Interviewer: What is the target, and where does the binder meet it?

Designer: It is a peroxisomal trans-2-enoyl-CoA reductase from Streptomyces. The site is largely helical, with exposed hydrophobic side chains flanked by arginines. The binder is an antibody Fv with a heavy chain, HC, and a light chain, LC. All structures and binding effects discussed here are computed, not measured.

Interviewer: The target sequence is: MARFARREAVRLGPVGARVCSLAPGIIDTPQGRQEAAEPTSMQRLIDVTPLGRTGRSEEVAAVVAFMLSDEASFLNGIDILVDGGVLAAVRDR

The starting antibody is: VH: QVQLVQSGAEVKKPGASVKVSCKGSGYIFKYNYMHWVRQAPGQRLEWIGEIFPYDGETKYNQKFKGRVTLTVDISASTAYMELSSLRSEDTAVYYCAREQVYPGGELDYIWGQGTLVTVSS VL: DVVMTQSPLSLPVTPGEPASISCRSSQSLLDSDGNNYLNWYLQKPGQSPQLLIYGASNRASGVPDRFSGSGSGTDFTLKISRVEAEDVGVYYCMQDLQDPYTFGQGTKVEIK

This is the structural model for those sequences.
Amino acid sequence: MARFARREAVRLGPVGARVCSLAPGIIDTPQGRQEAAEPTSMQRLIDVTPLGRTGRSEEVAAVVAFMLSDEASFLNGIDILVDGGVLAAVRDR
Amino acid sequence: QVQLVQSGAEVKKPGASVKVSCKGSGYIFKYNYMHWVRQAPGQRLEWIGEIFPYDGETKYNQKFKGRVTLTVDISASTAYMELSSLRSEDTAVYYCAREQVYPGGELDYIWGQGTLVTVSS
Amino acid sequence: DVVMTQSPLSLPVTPGEPASISCRSSQSLLDSDGNNYLNWYLQKPGQSPQLLIYGASNRASGVPDRFSGSGSGTDFTLKISRVEAEDVGVYYCMQDLQDPYTFGQGTKVEIK
């Protein structure tokens, strides 16, 4: 997604369009609570998340709304990670 | 229960390639490093490399760089190791091992059952 | 590469007696985060390696408390307080601090 956003932002910028993407982390949804991961494995992933919890769908939606608003008019060609820091924790441990 | 299930034993001739699969279950595949390790008969264990499934980023033991390729299929929760230009000394049991990070940065691993690759004329 | 050296390489034991295995690394495994990146594995005959100890001293899930790890920096020890018949196999230390990750030669524990 990040590479797609960068390529499309470069291609479409001259015609006034912006392209961004969003990568959500572990979000607490009915579908997420039904996923097959063992409770211990899920809890370990939450425990290493710097914010110490799952995200809420409202938190993700708020970022999407901002990305689409005029207030984000200079935000372009990036992938915005909304994951409570879990990716940073597991990659850079 | 976390489980890694590997593909079956293979017999190959020198110069051929082999691709071993490792299917993970019971955890969120994309957030855990997958490692590959081999053990030739009577020899110590030898680390081949690692892949982070989220973005496919890899690191390889320099000994194998240029002959090994690690890939993943996130939708299938499966990792692959391909070793090319096989030699008789590549005869070994090949293992996948999933890394688990603990709070505080310490690591542990769950291993697959192993895949015997035999390279003979 | 970090060289991992185990002692002894062969350890005949009588069930019920203690056992001790040493592992020395050519470089410190204590990182700036305060953790030692040293693991212990048991490979029973015909099986894949199973983790016993991670971070020098933490028992993995399901590992009996007769297994304990200690040490820091370059010198580490695995102890088995009372060896049982099912403890036979090859024990490996492994460092996962620096690429490439490396293993010791193994210590073969067998019933005498």

How are the residues identified?

Designer: Numbering runs sequentially along each chain, not by an antibody scheme. Antibody residues carry HC or LC, and the rest belong to the target.

Interviewer: The first round makes HC Y31N and D55Y. What do the original residues do?

Designer: HC Tyr31, in CDR-H1, rests against Leu45, Val86 and Leu87, while HC Asp55, in CDR-H2, forms a salt bridge with Arg91. Computed binding goes down with the pair. The variant has no reliable pose, but it plausibly suffers from giving up both an aromatic surface and a complementary charge.

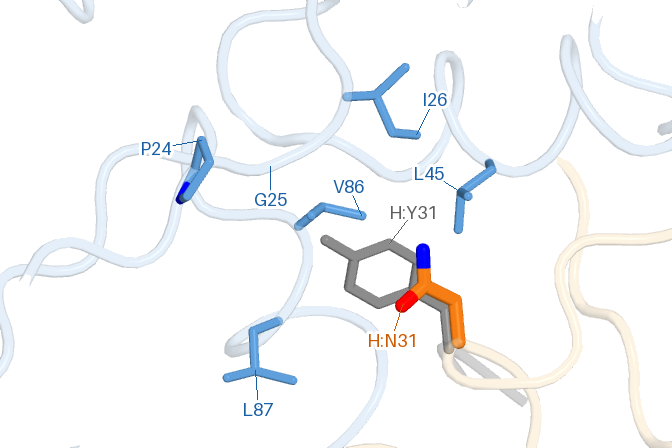
HC Y31N is overlaid on the parent pose near target Leu45, Val86 and Leu87, with the old side chain gray, the new one orange and target residues blue. Only one of the repeated predictions is pictured each time, with dashes for its possible hydrogen bonds; a bond that most other predictions lack is treated as absent in the text.

Interviewer: What about HC I28V, D55L and E99K?

Designer: HC Ile28, in CDR-H1, touches Met42 and Leu45. HC Asp55 pairs with Arg91, and HC Glu99, in CDR-H3, with Arg93. These changes are expected to hurt. The new contacts are uncertain, though removing two acids and placing a lysine near an arginine probably spoils the charge match.

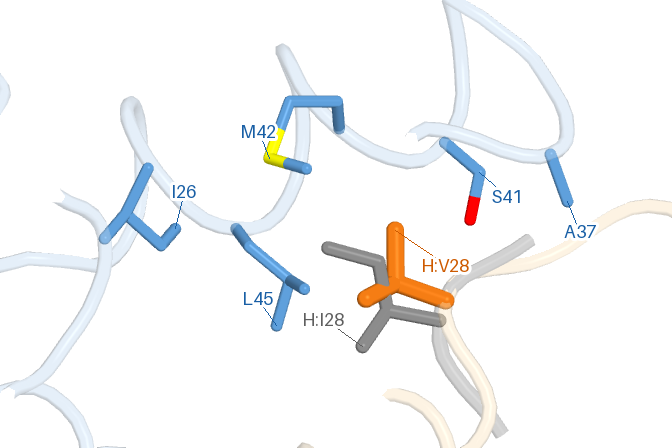
HC I28V is shown with target Met42 and Leu45.

Interviewer: How do HC Y54I and D55E fare?

Designer: HC Tyr54 lies against Leu87, beside the bridge from HC Asp55 to Arg91. The combination is predicted to be damaging, and no dependable pose emerges. Since it retains a hydrophobic group and an acid, shape and reach may matter here too.

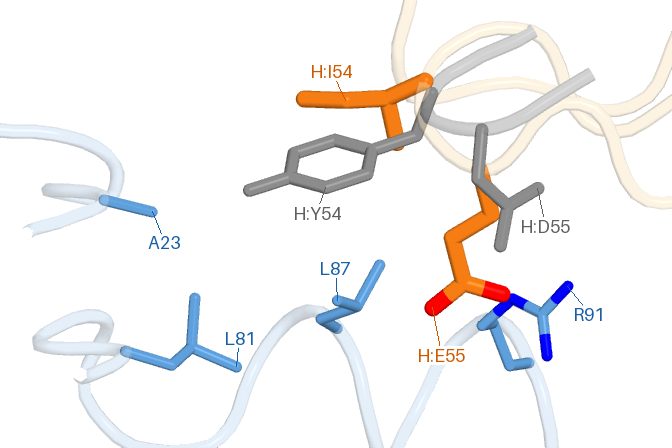
HC Y54I and D55E are overlaid on the parent pose near target Leu87 and Arg91.

Interviewer: And HC Y33V with V101M?

Designer: HC Tyr33 in CDR-H1 and HC Val101 in CDR-H3 both press against Arg93. Computed binding drops. Without a trustworthy structure, I can only suggest that losing a ring and lengthening a small side chain disturbs the fit around that arginine.

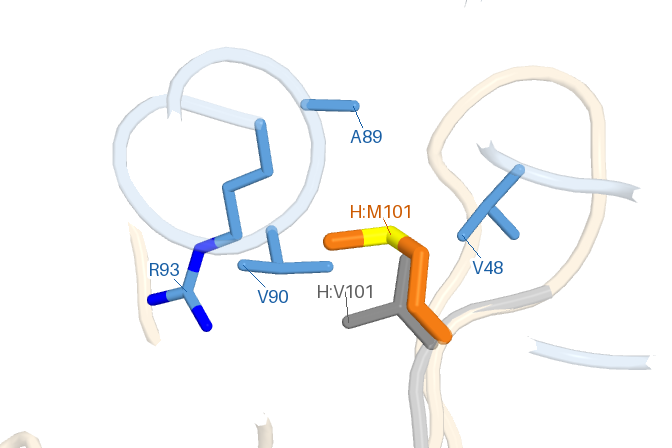
HC V101M appears with target Val48, Val90 and Arg93.

Interviewer: Next come HC Y54M and L107F.

Designer: HC Tyr54 contacts Leu87, and HC Leu107, in CDR-H3, contacts Arg93. The pair is expected to hurt. Its placement is unresolved, so either the flexible methionine or the bulkier phenylalanine could be responsible.

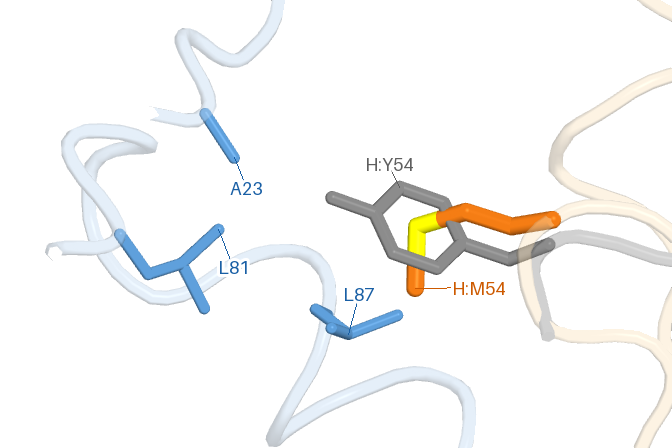
HC Y54M is overlaid on the parent pose beside target Ala23, Leu81 and Leu87.

Interviewer: What happens with HC I28T, Q100P and P103L?

Designer: HC Ile28 covers Met42 and Leu45. In CDR-H3, HC Gln100 meets Arg44, and HC Pro103 meets Asp47 and Val48. Computed binding falls, with no convincing pose. Relocating a proline may reshape the loop, while threonine offers less hydrophobic surface than isoleucine. The starting antibody remains the parent sequence.

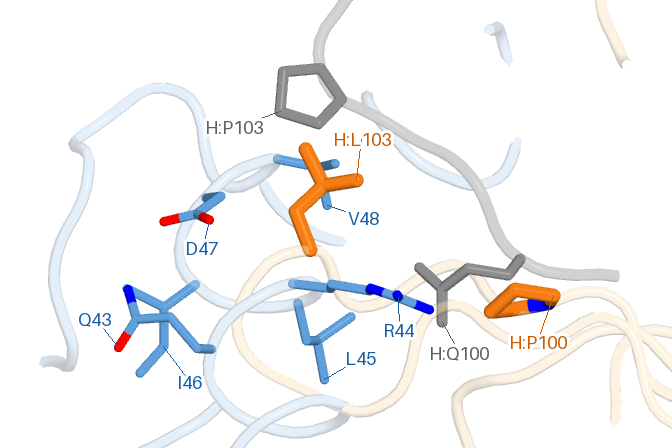
HC P103L and Q100P are overlaid on the parent pose near target Arg44, Asp47 and Val48.

Interviewer: The next round combines HC Q100F with LC Y37P and Q98R.

Designer: HC Gln100 leans on Arg44, whereas LC Tyr37 in CDR-L1 and LC Gln98 in CDR-L3 have no consistent target contact. This set is expected to help, and all three changes enter the parent sequence. HC Phe100 also lies against Arg44, HC Tyr102 loses its packing there, and the new LC residues make no lasting contact. An aromatic face may suit arginine's flat guanidinium group, but its contribution is not isolated.

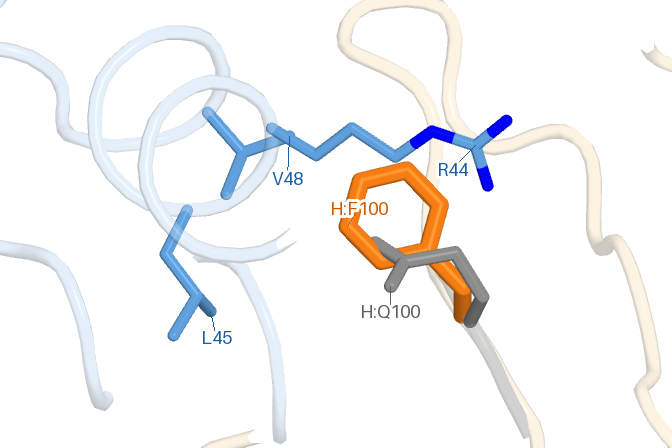
HC Q100F is shown with target Arg44, Leu45 and Val48.

Interviewer: From that parent, what do HC Y33V, F52D and Y102D do?

Designer: HC Tyr33 now hydrogen-bonds to Arg93 and the backbone of Arg91. HC Phe52, in CDR-H2, covers Leu87, Val90 and Arg91, and HC Tyr102 hydrogen-bonds to Arg44. Computed binding goes down sharply. No pose is credible, but extra acids apparently cannot make up for three lost rings, even near arginines.

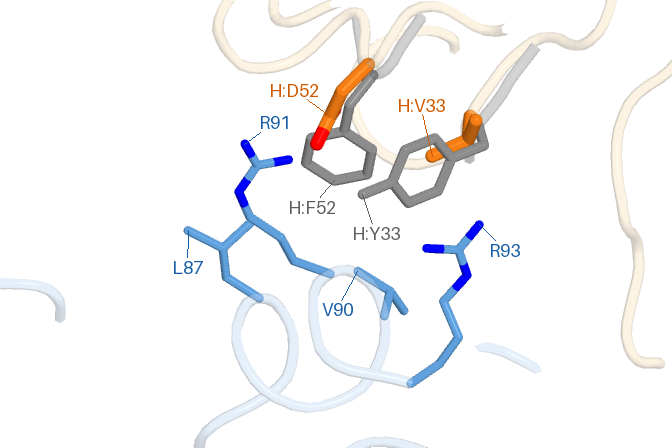
HC F52D and Y33V are overlaid on the parent pose near target Leu87, Val90, Arg91 and Arg93.

Interviewer: What about HC Y33W and Y54S?

Designer: HC Tyr33 engages Arg91 and Arg93, and HC Tyr54 touches Leu87. Replacing them is predicted to be severely damaging. The geometry is uncertain: tryptophan might crowd the arginines, and serine might leave Leu87 uncovered.

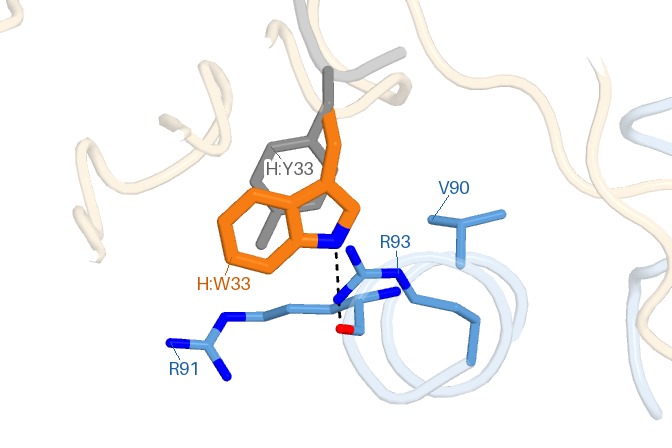
HC Y33W appears beside target Val90, Arg91 and Arg93.

Interviewer: And HC I28T and F100P, together with LC D96G?

Designer: HC Ile28 sits on Met42 and Leu45, and HC Phe100 on Arg44. LC Asp96, in CDR-L3, has no regular target partner. The changes are expected to hurt, so the parent sequence stays. The variant cannot be placed reliably, although weaker packing at the two HC positions is a reasonable guess.

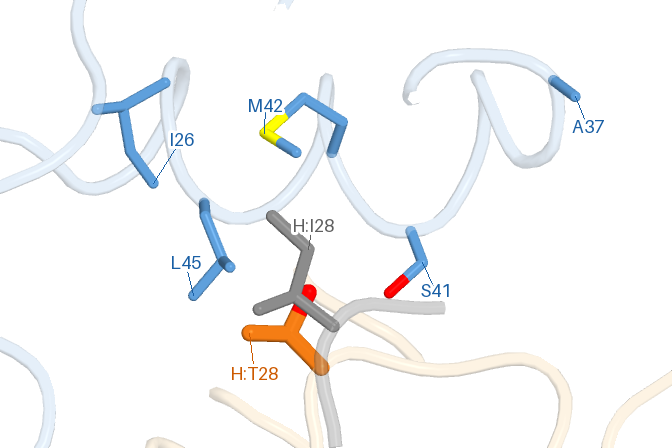
HC I28T is drawn with target Ser41, Met42 and Leu45.

Interviewer: How about HC N32H and D108E with LC L97S?

Designer: HC Asp108, in CDR-H3, forms a salt bridge with Arg44. Neither HC Asn32 in CDR-H1 nor LC Leu97 in CDR-L3 consistently reaches the target. Computed binding goes up, and this becomes the parent sequence. HC His32 grazes Leu45, while HC Glu108 and LC Ser97 show no persistent contact. Those contacts do not explain the gain.

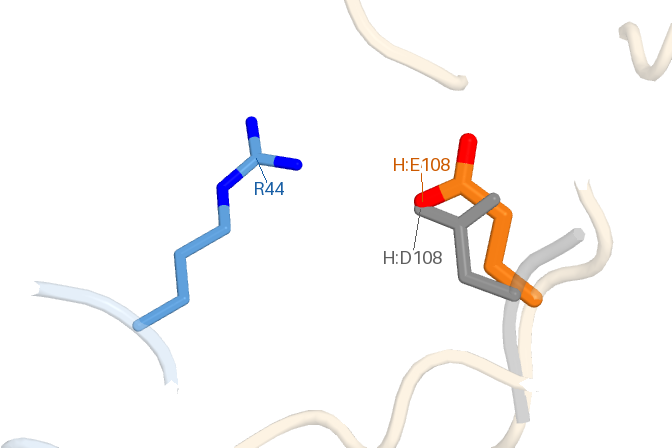
HC D108E is shown with target Arg44.

Interviewer: Then comes HC Y33F, with LC D33N and A56V.

Designer: In this parent, HC Tyr33 hydrogen-bonds to Arg91 and rests against both Arg91 and Arg93. LC Asp33 in CDR-L1 and LC Ala56 in CDR-L2 lack stable target contacts. The set is predicted to be tolerated, with essentially no change, and is not carried forward. HC Phe33 touches both arginines without the hydrogen bonds, and the LC replacements remain unengaged. That suggests the ring matters more than its hydroxyl.

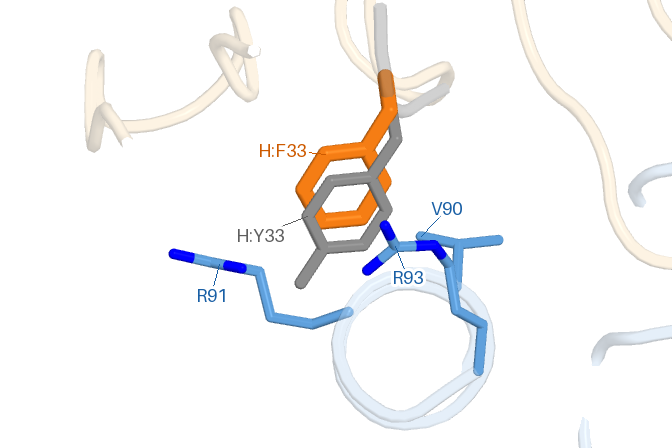
HC Y33F is drawn beside target Val90, Arg91 and Arg93.

Interviewer: What do HC I28T and F100P do as a pair?

Designer: HC Ile28 still contacts Met42 and Leu45, and HC Phe100 contacts Arg44. Computed binding declines. HC Thr28 keeps only Leu45, and HC Pro100 has no firm contact. HC Val101 shifts from Arg93 to Leu45, Val48 and Val90, while HC Tyr33 loses its packing against Arg91. The new contacts seemingly fail to repay those lost.

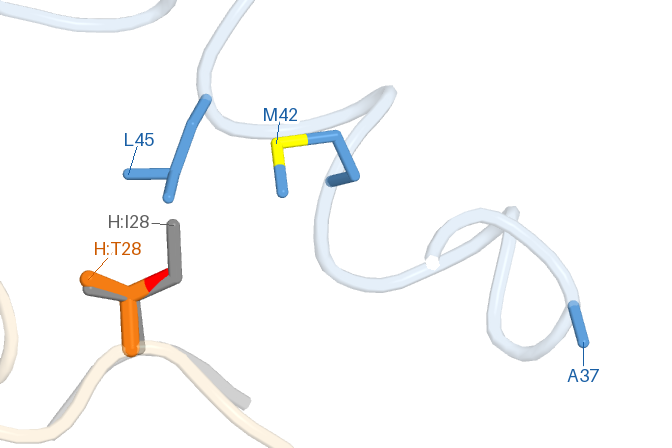
HC I28T appears with target Ala37, Met42 and Leu45.

Interviewer: And if HC I28T comes with F100Y?

Designer: The same contacts with Met42, Leu45 and Arg44 are involved, and this pair is also predicted to be damaging. HC Tyr100 holds on to Arg44, but HC Thr28 only brushes Ser41, Met42 and Leu45. Among other shifts, HC Gly26 trades a hydrogen bond with Glu38 for one with Ser41, and contacts with Arg91 thin out. Threonine may be too small and polar for this patch, though it is never tested alone.

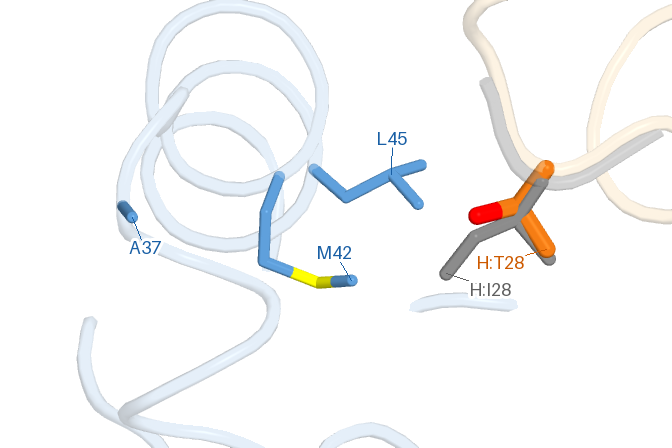
Target Ala37, Met42 and Leu45 are shown around HC I28T.

Interviewer: What follows from HC Y27F, Y31F and L107Y?

Designer: HC Tyr27, in CDR-H1, skims Ala37 and Ser41. HC Tyr31 covers Leu45, Val86, Leu87 and Val90, and HC Leu107 meets Arg93. The combination is expected to hurt badly. Yet HC Phe27 and HC Tyr107 keep the same partners, HC Phe31 merely exchanges Val90 for Gly25, and HC Tyr54 gains contact with Ala23 and a hydrogen bond to Asp79. So large a loss is not evident from the contacts.

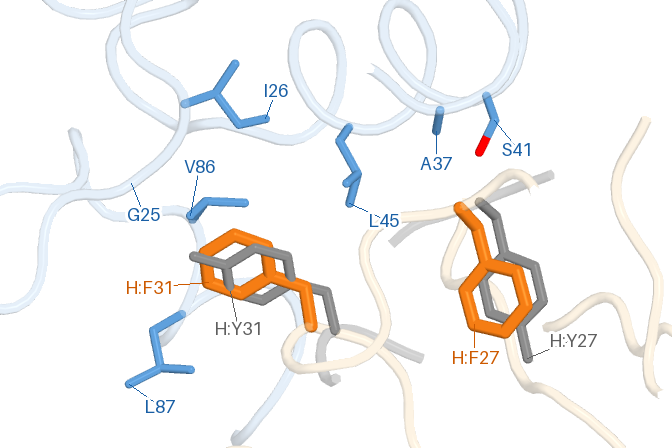
HC Y31F and Y27F are shown with target Ala37, Ser41, Leu45, Val86 and Leu87.

Interviewer: How does HC Y33F do alongside L107P?

Designer: HC Tyr33 touches Arg91 and Arg93, hydrogen-bonding to the former, and HC Leu107 touches Arg93. The pair is predicted to be advantageous, and both changes join the parent sequence. HC Phe33 rests against Arg93 alone, and HC Pro107 makes no sustained contact. Proline may favor a useful CDR-H3 shape, since the earlier set containing HC Y33F is neutral, but neither change is isolated.

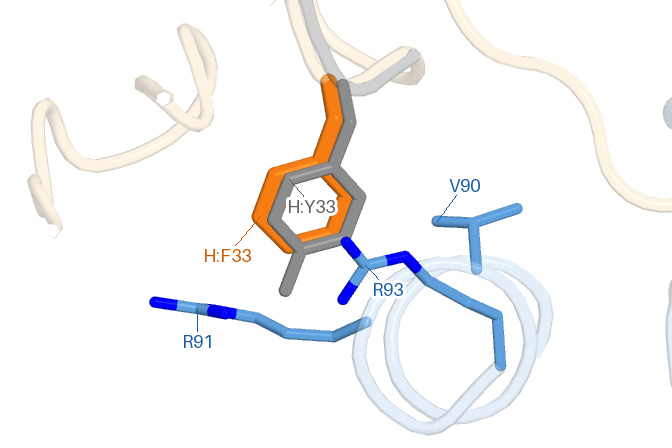
HC Y33F appears with target Val90, Arg91 and Arg93.

Interviewer: What about HC Y27I, Y31H and F33Y?

Designer: HC Tyr27 lightly touches Ala37 and Ser41, HC Tyr31 spans Leu45, Val86 and Leu87, and HC Phe33 meets Arg93. Computed binding falls steeply. HC Ile27 reaches Met42, HC Tyr33 regains Arg91, and contacts around Glu38 rearrange, but HC His31 retains only Leu45. Uncovering Val86 and Leu87 may contribute to the loss.

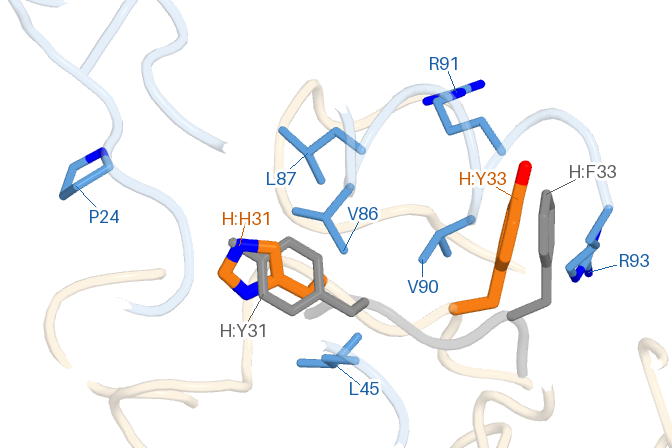
HC Y31H and F33Y are drawn with target Leu45, Val86, Leu87, Arg91 and Arg93.

Interviewer: Which design comes out best overall?

Designer: It carries HC N32H, Y33F, Q100F, L107P and D108E, with LC Y37P, L97S and Q98R. Its sequence is: VH: QVQLVQSGAEVKKPGASVKVSCKGSGYIFKYHFMHWVRQAPGQRLEWIGEIFPYDGETKYNQKFKGRVTLTVDISASTAYMELSSLRSEDTAVYYCAREFVYPGGEPEYIWGQGTLVTVSS VL: DVVMTQSPLSLPVTPGEPASISCRSSQSLLDSDGNNPLNWYLQKPGQSPQLLIYGASNRASGVPDRFSGSGSGTDFTLKISRVEAEDVGVYYCMQDSRDPYTFGQGTKVEIK

Its predicted binding is far better than the starting antibody's, with moderate confidence in the interface. In this model, HC Phe100 also reaches Val48, HC Tyr102 again rests against Arg44, and HC Glu108 forms a salt bridge with Arg44 that is not seen when that change first appears.

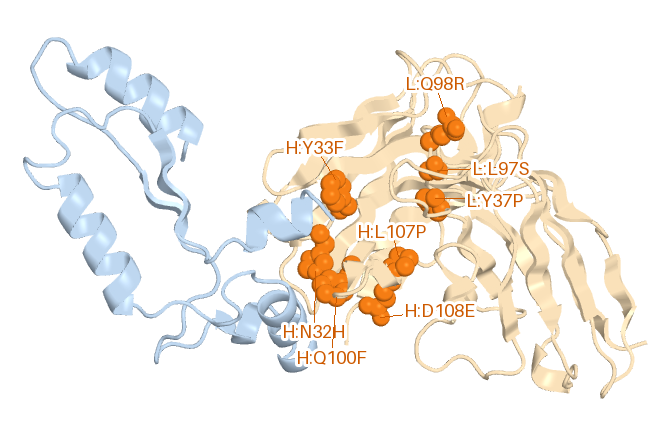
The whole final complex shows the target in pale blue, the binder in pale orange and side chains that differ from the start as orange spheres.

Interviewer: So what does this target want from a binder?

Designer: The predictions favor an interface carried by HC. Hydrophobic and aromatic side chains cover the nonpolar patches: HC Ile28 on Met42 and Leu45, HC Tyr31 on Leu45, Val86 and Leu87, and HC Phe52 and HC Tyr54 around Leu87.

The arginines appear to want both rings and acids. Arg44 gets HC Phe100, HC Tyr102 and HC Glu108. Arg91 gets HC Phe52, HC Asp55 and HC Glu57. Arg93 gets HC Phe33, HC Glu50 and HC Glu99. The hydroxyl at HC position 33 looks dispensable, and proline is accommodated at HC position 107.

The predictions disfavor sets that strip away those rings or acids, replace HC Tyr31, shrink HC Ile28, put proline at HC position 100 or put an aromatic at HC position 107. Every round combines changes, so each preference for a single position remains an inference.